# An antibody Fv against a Stormageddonvirus KOW domain-containing protein

Target, the KOW domain-containing protein: MSENLTQQLRDLKEGDTVVYQGRDHKVFRVKGKWIGLIDPERERMFSTNEKGVVQGPVAHFAVPLTEVDLTS

Starting heavy (HC) and light (LC) chains, each numbered sequentially: VH: EVQLVESGGGLVQPGGSLRLSCAASGFSVYTKMVHWVRQAPGKGLEWVAYIKPQYDDTDYADSVKGRFTISADTSKNTAYLQMNSLRAEDTAVYYCSRFTLGSYDPNDGTYWGQGTLVTVSS VL: DIQMTQSPSSLSASVGDRVTITCRASQAVDVFLAWYQQKPGKAPKLLIYAVNNLESGVPSRFSGSGSGTDFTLTISSLQPEDFATYYCQSLDDKVTFGQGTKVEIK

Nothing here has been measured: all structures and outcomes are computed predictions.

## Around target Ala62 and Trp34

Q: In step 1, is predicted binding gained or reduced with HC Leu101Trp?

A: Gained. In CDR-H3, both residues rest against target Ala62 and share a backbone hydrogen bond with it. Elsewhere, the salt bridge to target Lys33 passes from HC Asp57 to HC Asp59. The larger ring may cover more of the strand, but the contacts do not explain the gain. This variant becomes the parent sequence, the best so far, on which further swaps are made.

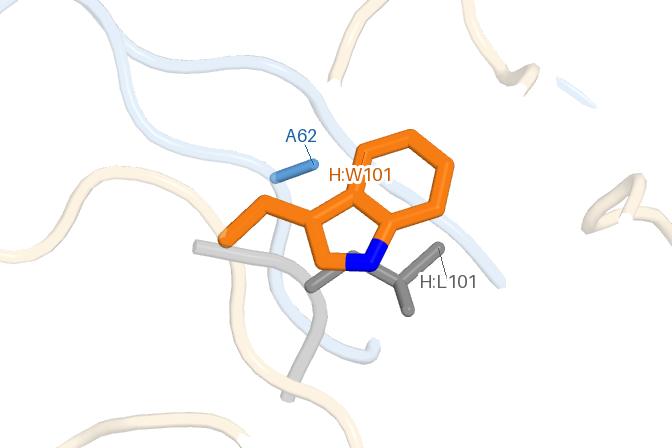
HC Leu101Trp beside target Ala62, with the old side chain gray, the new one orange and target residues blue. These views use one predicted model apiece and draw its polar contacts as dashes; the text counts only contacts that most of the models share.

Q: In step 2, is HC Gly102Glu + LC Phe32Trp a predicted improvement or a regression from the parent sequence?

A: A large regression, with no reliable bound arrangement. HC Gly102 only grazes target His60 and Phe61, while LC Phe32 nestles among target Arg29, Lys31, Trp34, Ile35 and Ala62. Either enlargement could crowd the interface, and neither is kept.

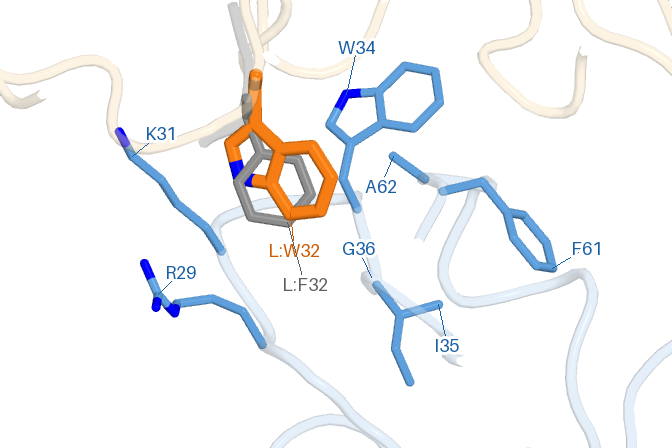
LC Phe32Trp among target Arg29, Lys31, Trp34, Ile35 and Ala62.

Q: In step 3, does HC Met33Tyr weaken or strengthen modelled binding?

A: It weakens it. In CDR-H1, methionine lies against target Trp34 and Pro64 and makes a backbone hydrogen bond to target Glu67. Tyrosine keeps only Pro64, suggesting that a flexible chain fits here better than a rigid ring. Methionine stays.

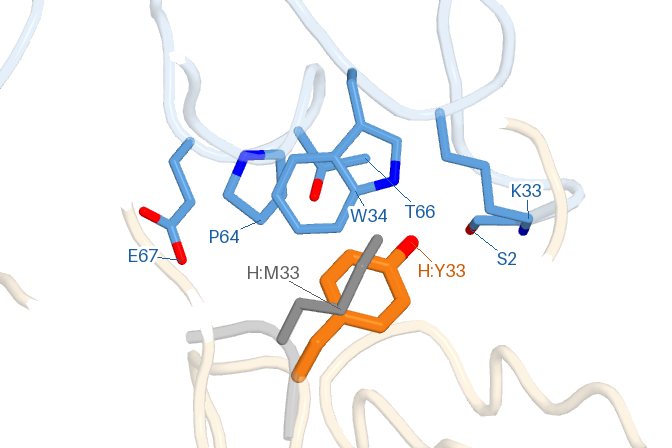
HC Met33Tyr near target Trp34, Pro64 and Glu67.

Q: Does step 4, HC Asp108Lys + LC Phe32Leu, leave the target more firmly bound in the prediction?

A: No, far less firmly, and no trustworthy pose emerges. HC Asp108 hydrogen-bonds to target Tyr20 and Gln21, and lysine cannot accept such bonds. Leucine may also underfill the site of the LC Phe32 ring. Either could be responsible, and both are dropped.

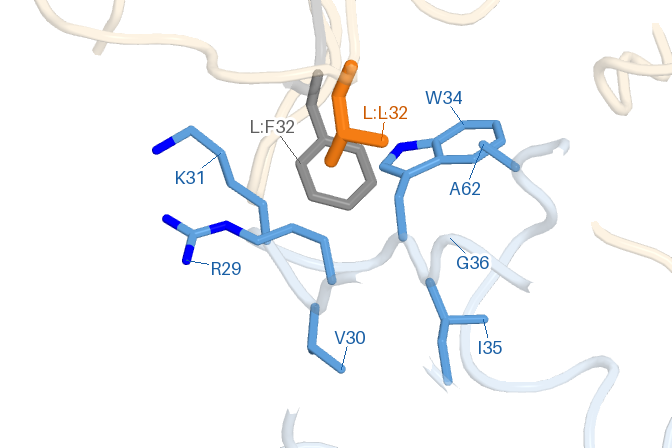
LC Phe32Leu among target Arg29, Lys31, Trp34, Ile35 and Ala62.

Q: Would you expect step 5, LC Leu91Ile, to help the binder engage the target?

A: No, it should greatly hinder engagement; the complex cannot be modelled with confidence. This CDR-L3 leucine leans against target Trp34. Isoleucine is equally large and nonpolar but branches next to the backbone, which may disturb the loop or its fit to the tryptophan. Leucine remains.

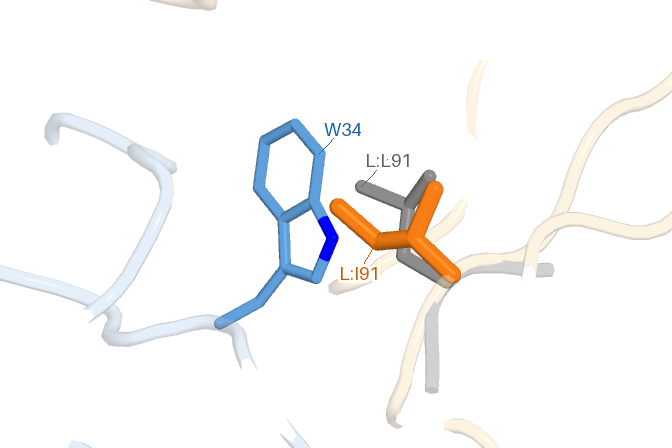
LC Leu91Ile beside target Trp34.

## Around target Lys33 and Thr66

Q: In step 6, is computed binding gained or reduced with HC Asp57Val?

A: Sharply reduced, leaving no dependable pose. In the parent sequence this CDR-H2 aspartate touches only target Met1, which hardly explains the loss. It does pair with target Lys33 in the starting design, so its charge may matter, or valine may distort the loop. The swap is discarded.

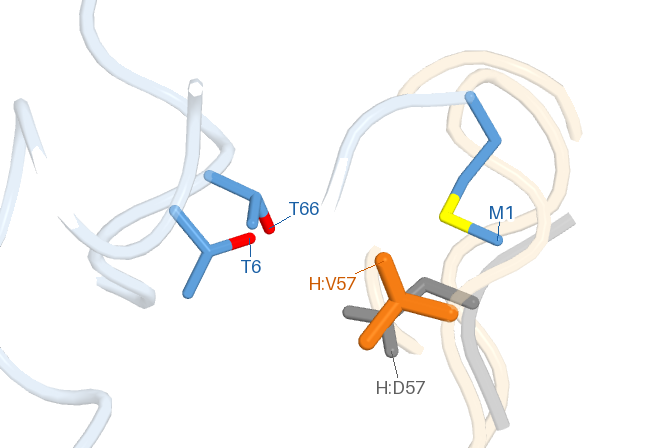
HC Asp57Val near target Met1, Thr6 and Thr66.

Q: In step 7, is HC Tyr50Trp + LC Asp92Tyr modelled as an improvement or a regression?

A: A severe regression, with the binder's placement left uncertain. HC Tyr50 hydrogen-bonds to target Lys33. LC Asp92 forms a salt bridge with target Lys31 and hydrogen bonds involving the backbone along target Gly32, Lys33 and Trp34. Replacing that compact acid with a ring is a plausible cause, but the swaps cannot be separated. Neither carries forward.

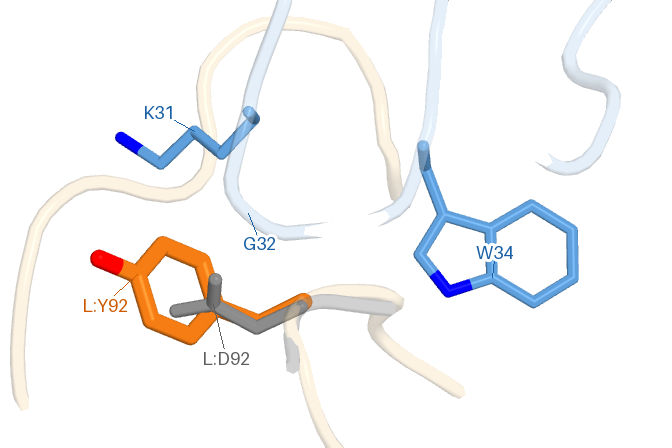
LC Asp92Tyr near target Lys31, Gly32 and Trp34.

Q: In step 8, does HC Lys52Gln + LC Ala50Leu weaken or strengthen predicted binding?

A: It strengthens it greatly. In CDR-L2, alanine reaches only target His60, whereas leucine spans target Phe28, His60 and Phe61, an aromatic patch suited to a nonpolar side chain. HC Gln52 still touches target Thr66 but gives up the lysine's hydrogen bond to that backbone and its contact with target Glu67. HC Asp57 also regains its salt bridge with target Lys33.

The added packing is an appealing explanation, though this step alone cannot divide the credit. Both swaps enter the parent sequence.

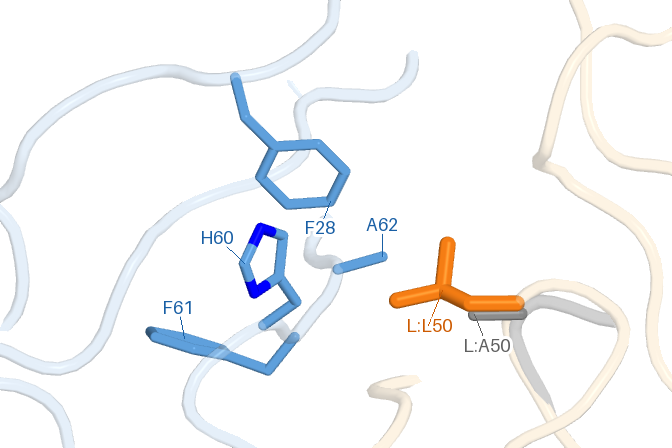
LC Ala50Leu beside target Phe28, His60, Phe61 and Ala62.

## The light-chain loops and CDR-H3

Q: After step 9, LC Ala28Asp, is the target predicted to be held more firmly?

A: No, about as firmly. Both CDR-L1 residues hydrogen-bond to target Lys31 through their backbone, so the side chain probably matters little. The new acid forms no salt bridge, and alanine is retained.

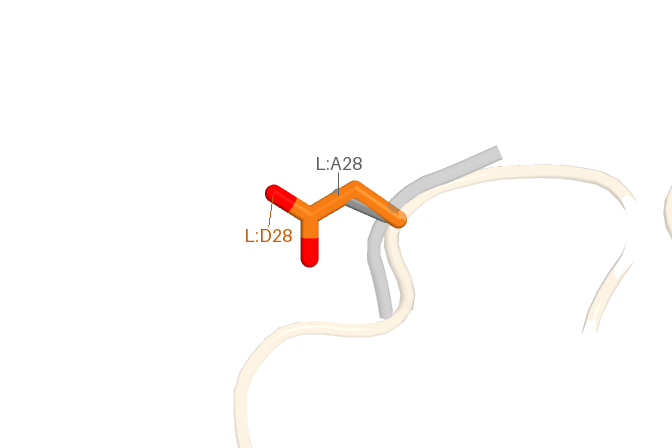
LC Ala28Asp, with no target residue close enough to be drawn.

Q: Would you expect step 10, HC Tyr104Gln, to help engagement?

A: No, predicted engagement is about the same. Tyrosine hydrogen-bonds to target Arg23 and His25 and lies against them and target Asp39 and Phe61. Glutamine trades all this for a contact with target Arg42. A well-connected residue can evidently be replaceable, although the contacts do not show why. The parent sequence keeps tyrosine.

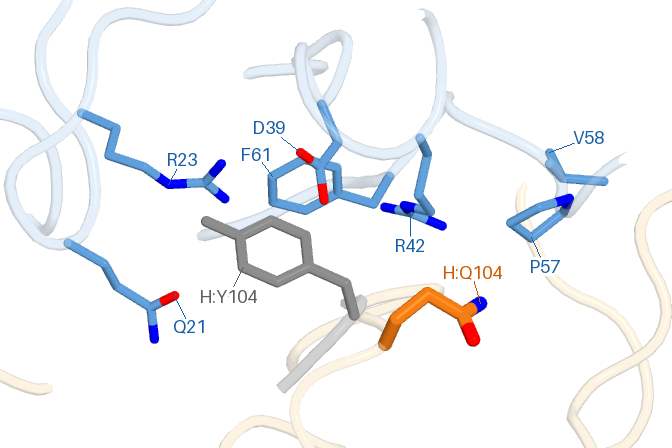
HC Tyr104Gln near target Arg23, Asp39, Arg42 and Phe61.

Q: In step 11, is modelled binding gained or reduced with LC Val29Ala + LC Leu91Tyr?

A: Reduced. LC position 29 only brushes target Lys31 with either residue, and LC Tyr91 still meets target Trp34, so the contacts leave the decline unexplained. Alanine might support CDR-L1 less well, or tyrosine might fit awkwardly. A pose survives here, unlike with isoleucine, suggesting that shape matters more than bulk at position 91. Both swaps are set aside.

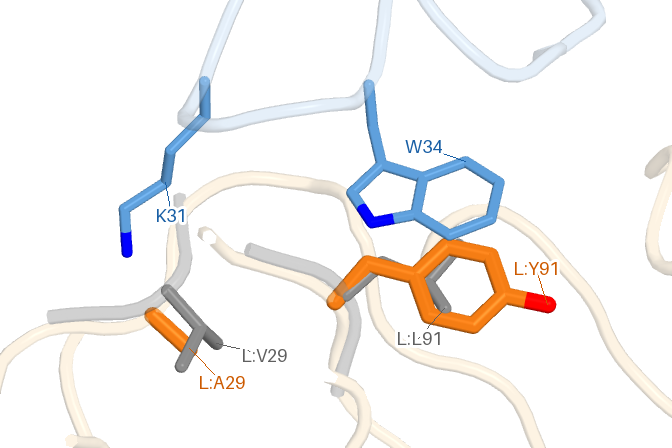
LC Val29Ala + LC Leu91Tyr near target Lys31 and Trp34.

Q: In step 12, is LC Val31Gln a computed improvement or a regression?

A: Neither; it performs about on par. Valine rests against target Arg29, and glutamine hydrogen-bonds to it instead. Meanwhile, neighbouring LC Asp30 loses its salt bridge to that arginine, so the changes may cancel. Valine stays.

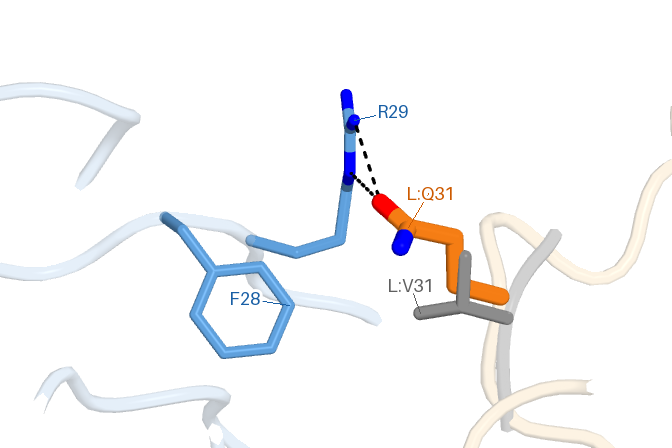
LC Val31Gln beside target Phe28 and Arg29.

Q: In step 13, does HC Thr100Glu + LC Leu50Ala weaken or strengthen predicted binding?

A: It weakens it greatly, and the pose shifts. HC Thr100 only skims the target. Glutamate adds a hydrogen bond to target Tyr20 and contact with target Val63, but brings its negative charge close to target Glu67. LC Ala50 loses steady contact with the aromatic patch. Repulsion and lost packing could both contribute, and neither swap is kept.

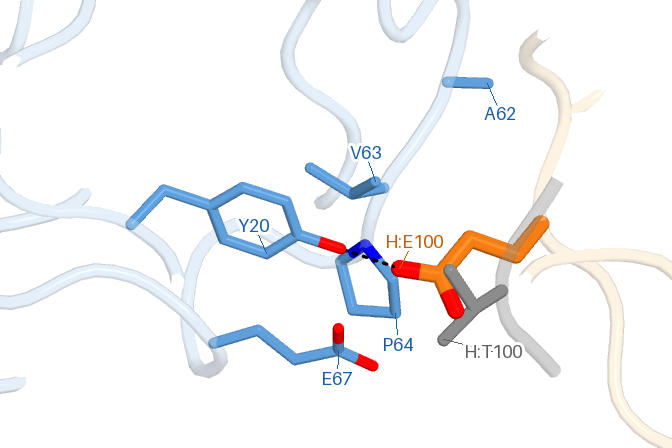
HC Thr100Glu near target Tyr20, Val63, Pro64 and Glu67.

Q: Does step 14, LC Leu50Val, leave the target more firmly bound in the model?

A: No, far less firmly. Valine just grazes target Phe28 and His60 and misses target Phe61. This lone swap shows that LC position 50 matters in its own right: being nonpolar is apparently not enough without leucine's reach. Leucine remains.

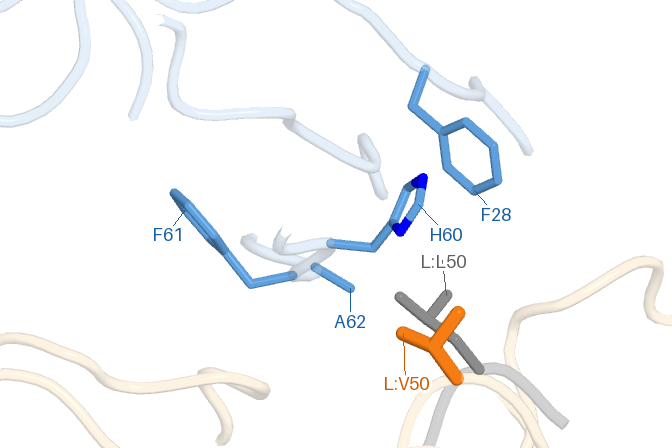
LC Leu50Val beside target Phe28, His60, Phe61 and Ala62.

## CDR-H2 and other loops of the interface

Q: Would you expect step 15, HC Tyr50Lys + LC Asp93Gly, to help engagement?

A: No, it should hinder it badly. HC Lys50 replaces the hydrogen bond to target Lys33 with a nearby like charge. LC position 93 makes only glancing contact with target Gly32 and Lys33 either way, but glycine could loosen the loop that holds LC Asp92. The cause is unresolved, and both swaps are dropped.

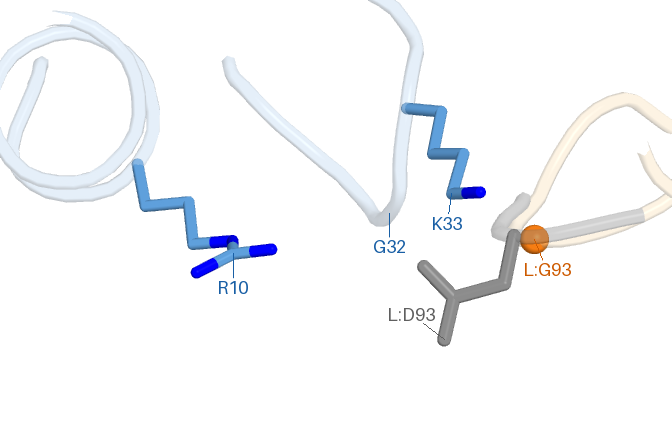
LC Asp93Gly near target Arg10, Gly32 and Lys33.

Q: In step 16, is predicted binding gained or reduced with HC Tyr55Arg + HC Ser103Pro?

A: Reduced. HC Arg55 keeps the tyrosine's contacts with target Met1, Leu5 and Thr66, adding a salt bridge to target Asp69 and hydrogen bonds to the backbone of target Thr66 and Val68. HC Pro103 presses against target Arg42, Val58 and Phe61, where serine hardly makes contact.

These gains do not account for the result. Proline may reshape CDR-H3, since HC Tyr104 loses its hold on target His25 and Asp39, though step 10 suggests that loss alone is tolerable. The parent sequence stands.

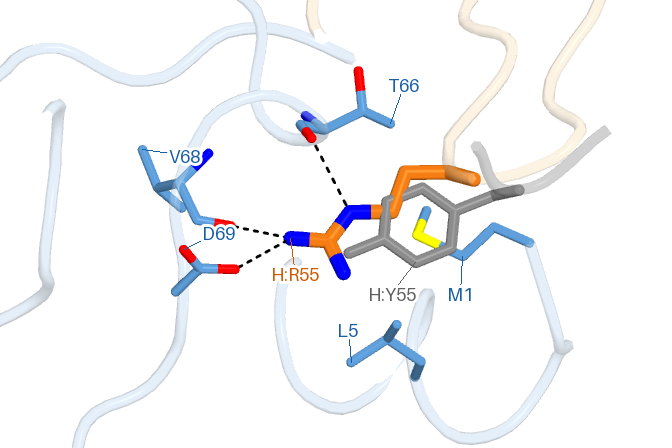
HC Tyr55Arg near target Met1, Leu5, Thr66, Val68 and Asp69.

Q: In step 17, is HC Thr58Ser + LC Leu50Ala a predicted improvement or a regression?

A: A large regression. Neither residue at HC position 58 touches the target consistently, while LC Ala50 again gives up target Phe28, His60 and Phe61. Given the valine result, the shortened LC side chain is the likelier cause. Neither swap is adopted.

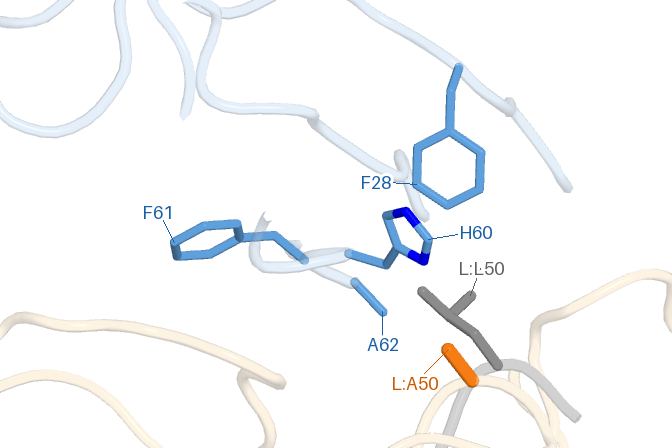
LC Leu50Ala beside target Phe28, His60, Phe61 and Ala62.

Q: In step 18, does HC Tyr50Arg weaken or strengthen computed binding?

A: Neither; it holds about steady. Arginine loses the hydrogen bond to target Lys33 and lies against that residue despite their like charges. The hydrogen bond thus seems dispensable, and positive charge here is unlikely to explain step 15 by itself. Tyrosine stays.

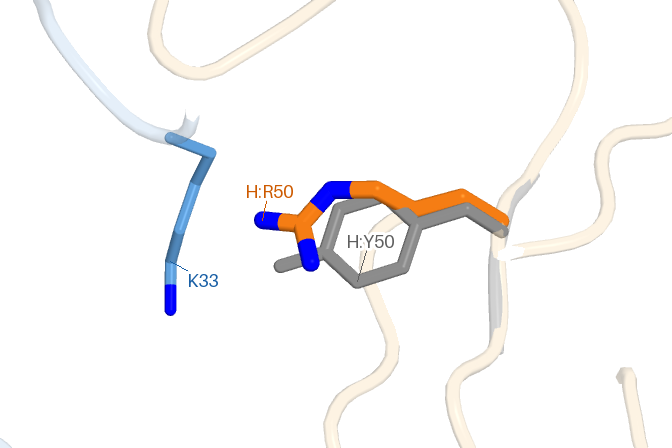
HC Tyr50Arg beside target Lys33.

## What the target wants from a binder

The best design comes from step 8 and carries HC Lys52Gln + HC Leu101Trp + LC Ala50Leu. Its modelled interface is confident, and it is predicted to bind far better than the starting design.

Its sequence: VH: EVQLVESGGGLVQPGGSLRLSCAASGFSVYTKMVHWVRQAPGKGLEWVAYIQPQYDDTDYADSVKGRFTISADTSKNTAYLQMNSLRAEDTAVYYCSRFTWGSYDPNDGTYWGQGTLVTVSS VL: DIQMTQSPSSLSASVGDRVTITCRASQAVDVFLAWYQQKPGKAPKLLIYLVNNLESGVPSRFSGSGSGTDFTLTISSLQPEDFATYYCQSLDDKVTFGQGTKVEIK

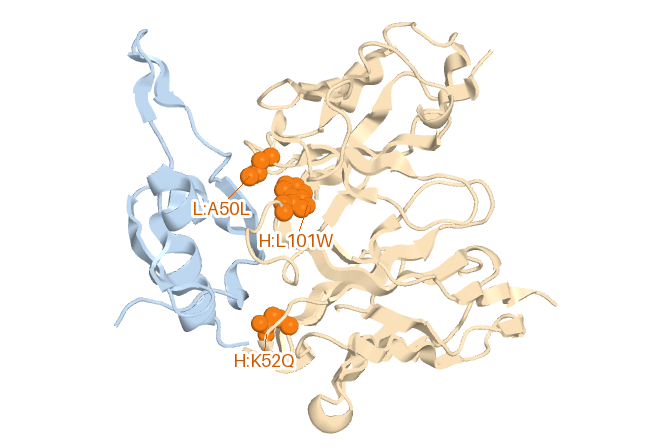
The whole final complex, with the target pale blue, the binder pale orange and side chains that differ from the start as orange spheres.

The predictions favor well-fitted nonpolar side chains on the target's strands. LC Leu50 reaches across target Phe28, His60 and Phe61, and HC Trp101 lies against target Ala62. Around target Trp34, they favor flexible HC Met33 and LC Leu91. LC Phe32 also looks worth keeping, although it is only ever changed alongside another swap.

Acidic side chains appear to suit the target's basic stretch: HC Asp57 pairs with target Lys33, and LC Asp92 with target Lys31. HC Asp108 bonds to target Tyr20 and Gln21. Of these, only HC Asp57 is tested alone. There is more latitude at LC positions 28 and 31 and HC positions 50 and 104, where individual swaps change little.

The predictions argue against shortening LC Leu50, or placing isoleucine at LC 91, valine at HC 57 or tyrosine at HC 33. With less certainty, they discourage an added acid at HC 100, next to target Glu67. Extra hydrogen bonds and salt bridges do not by themselves signal better predicted binding; side-chain reach and shape seem the better guides.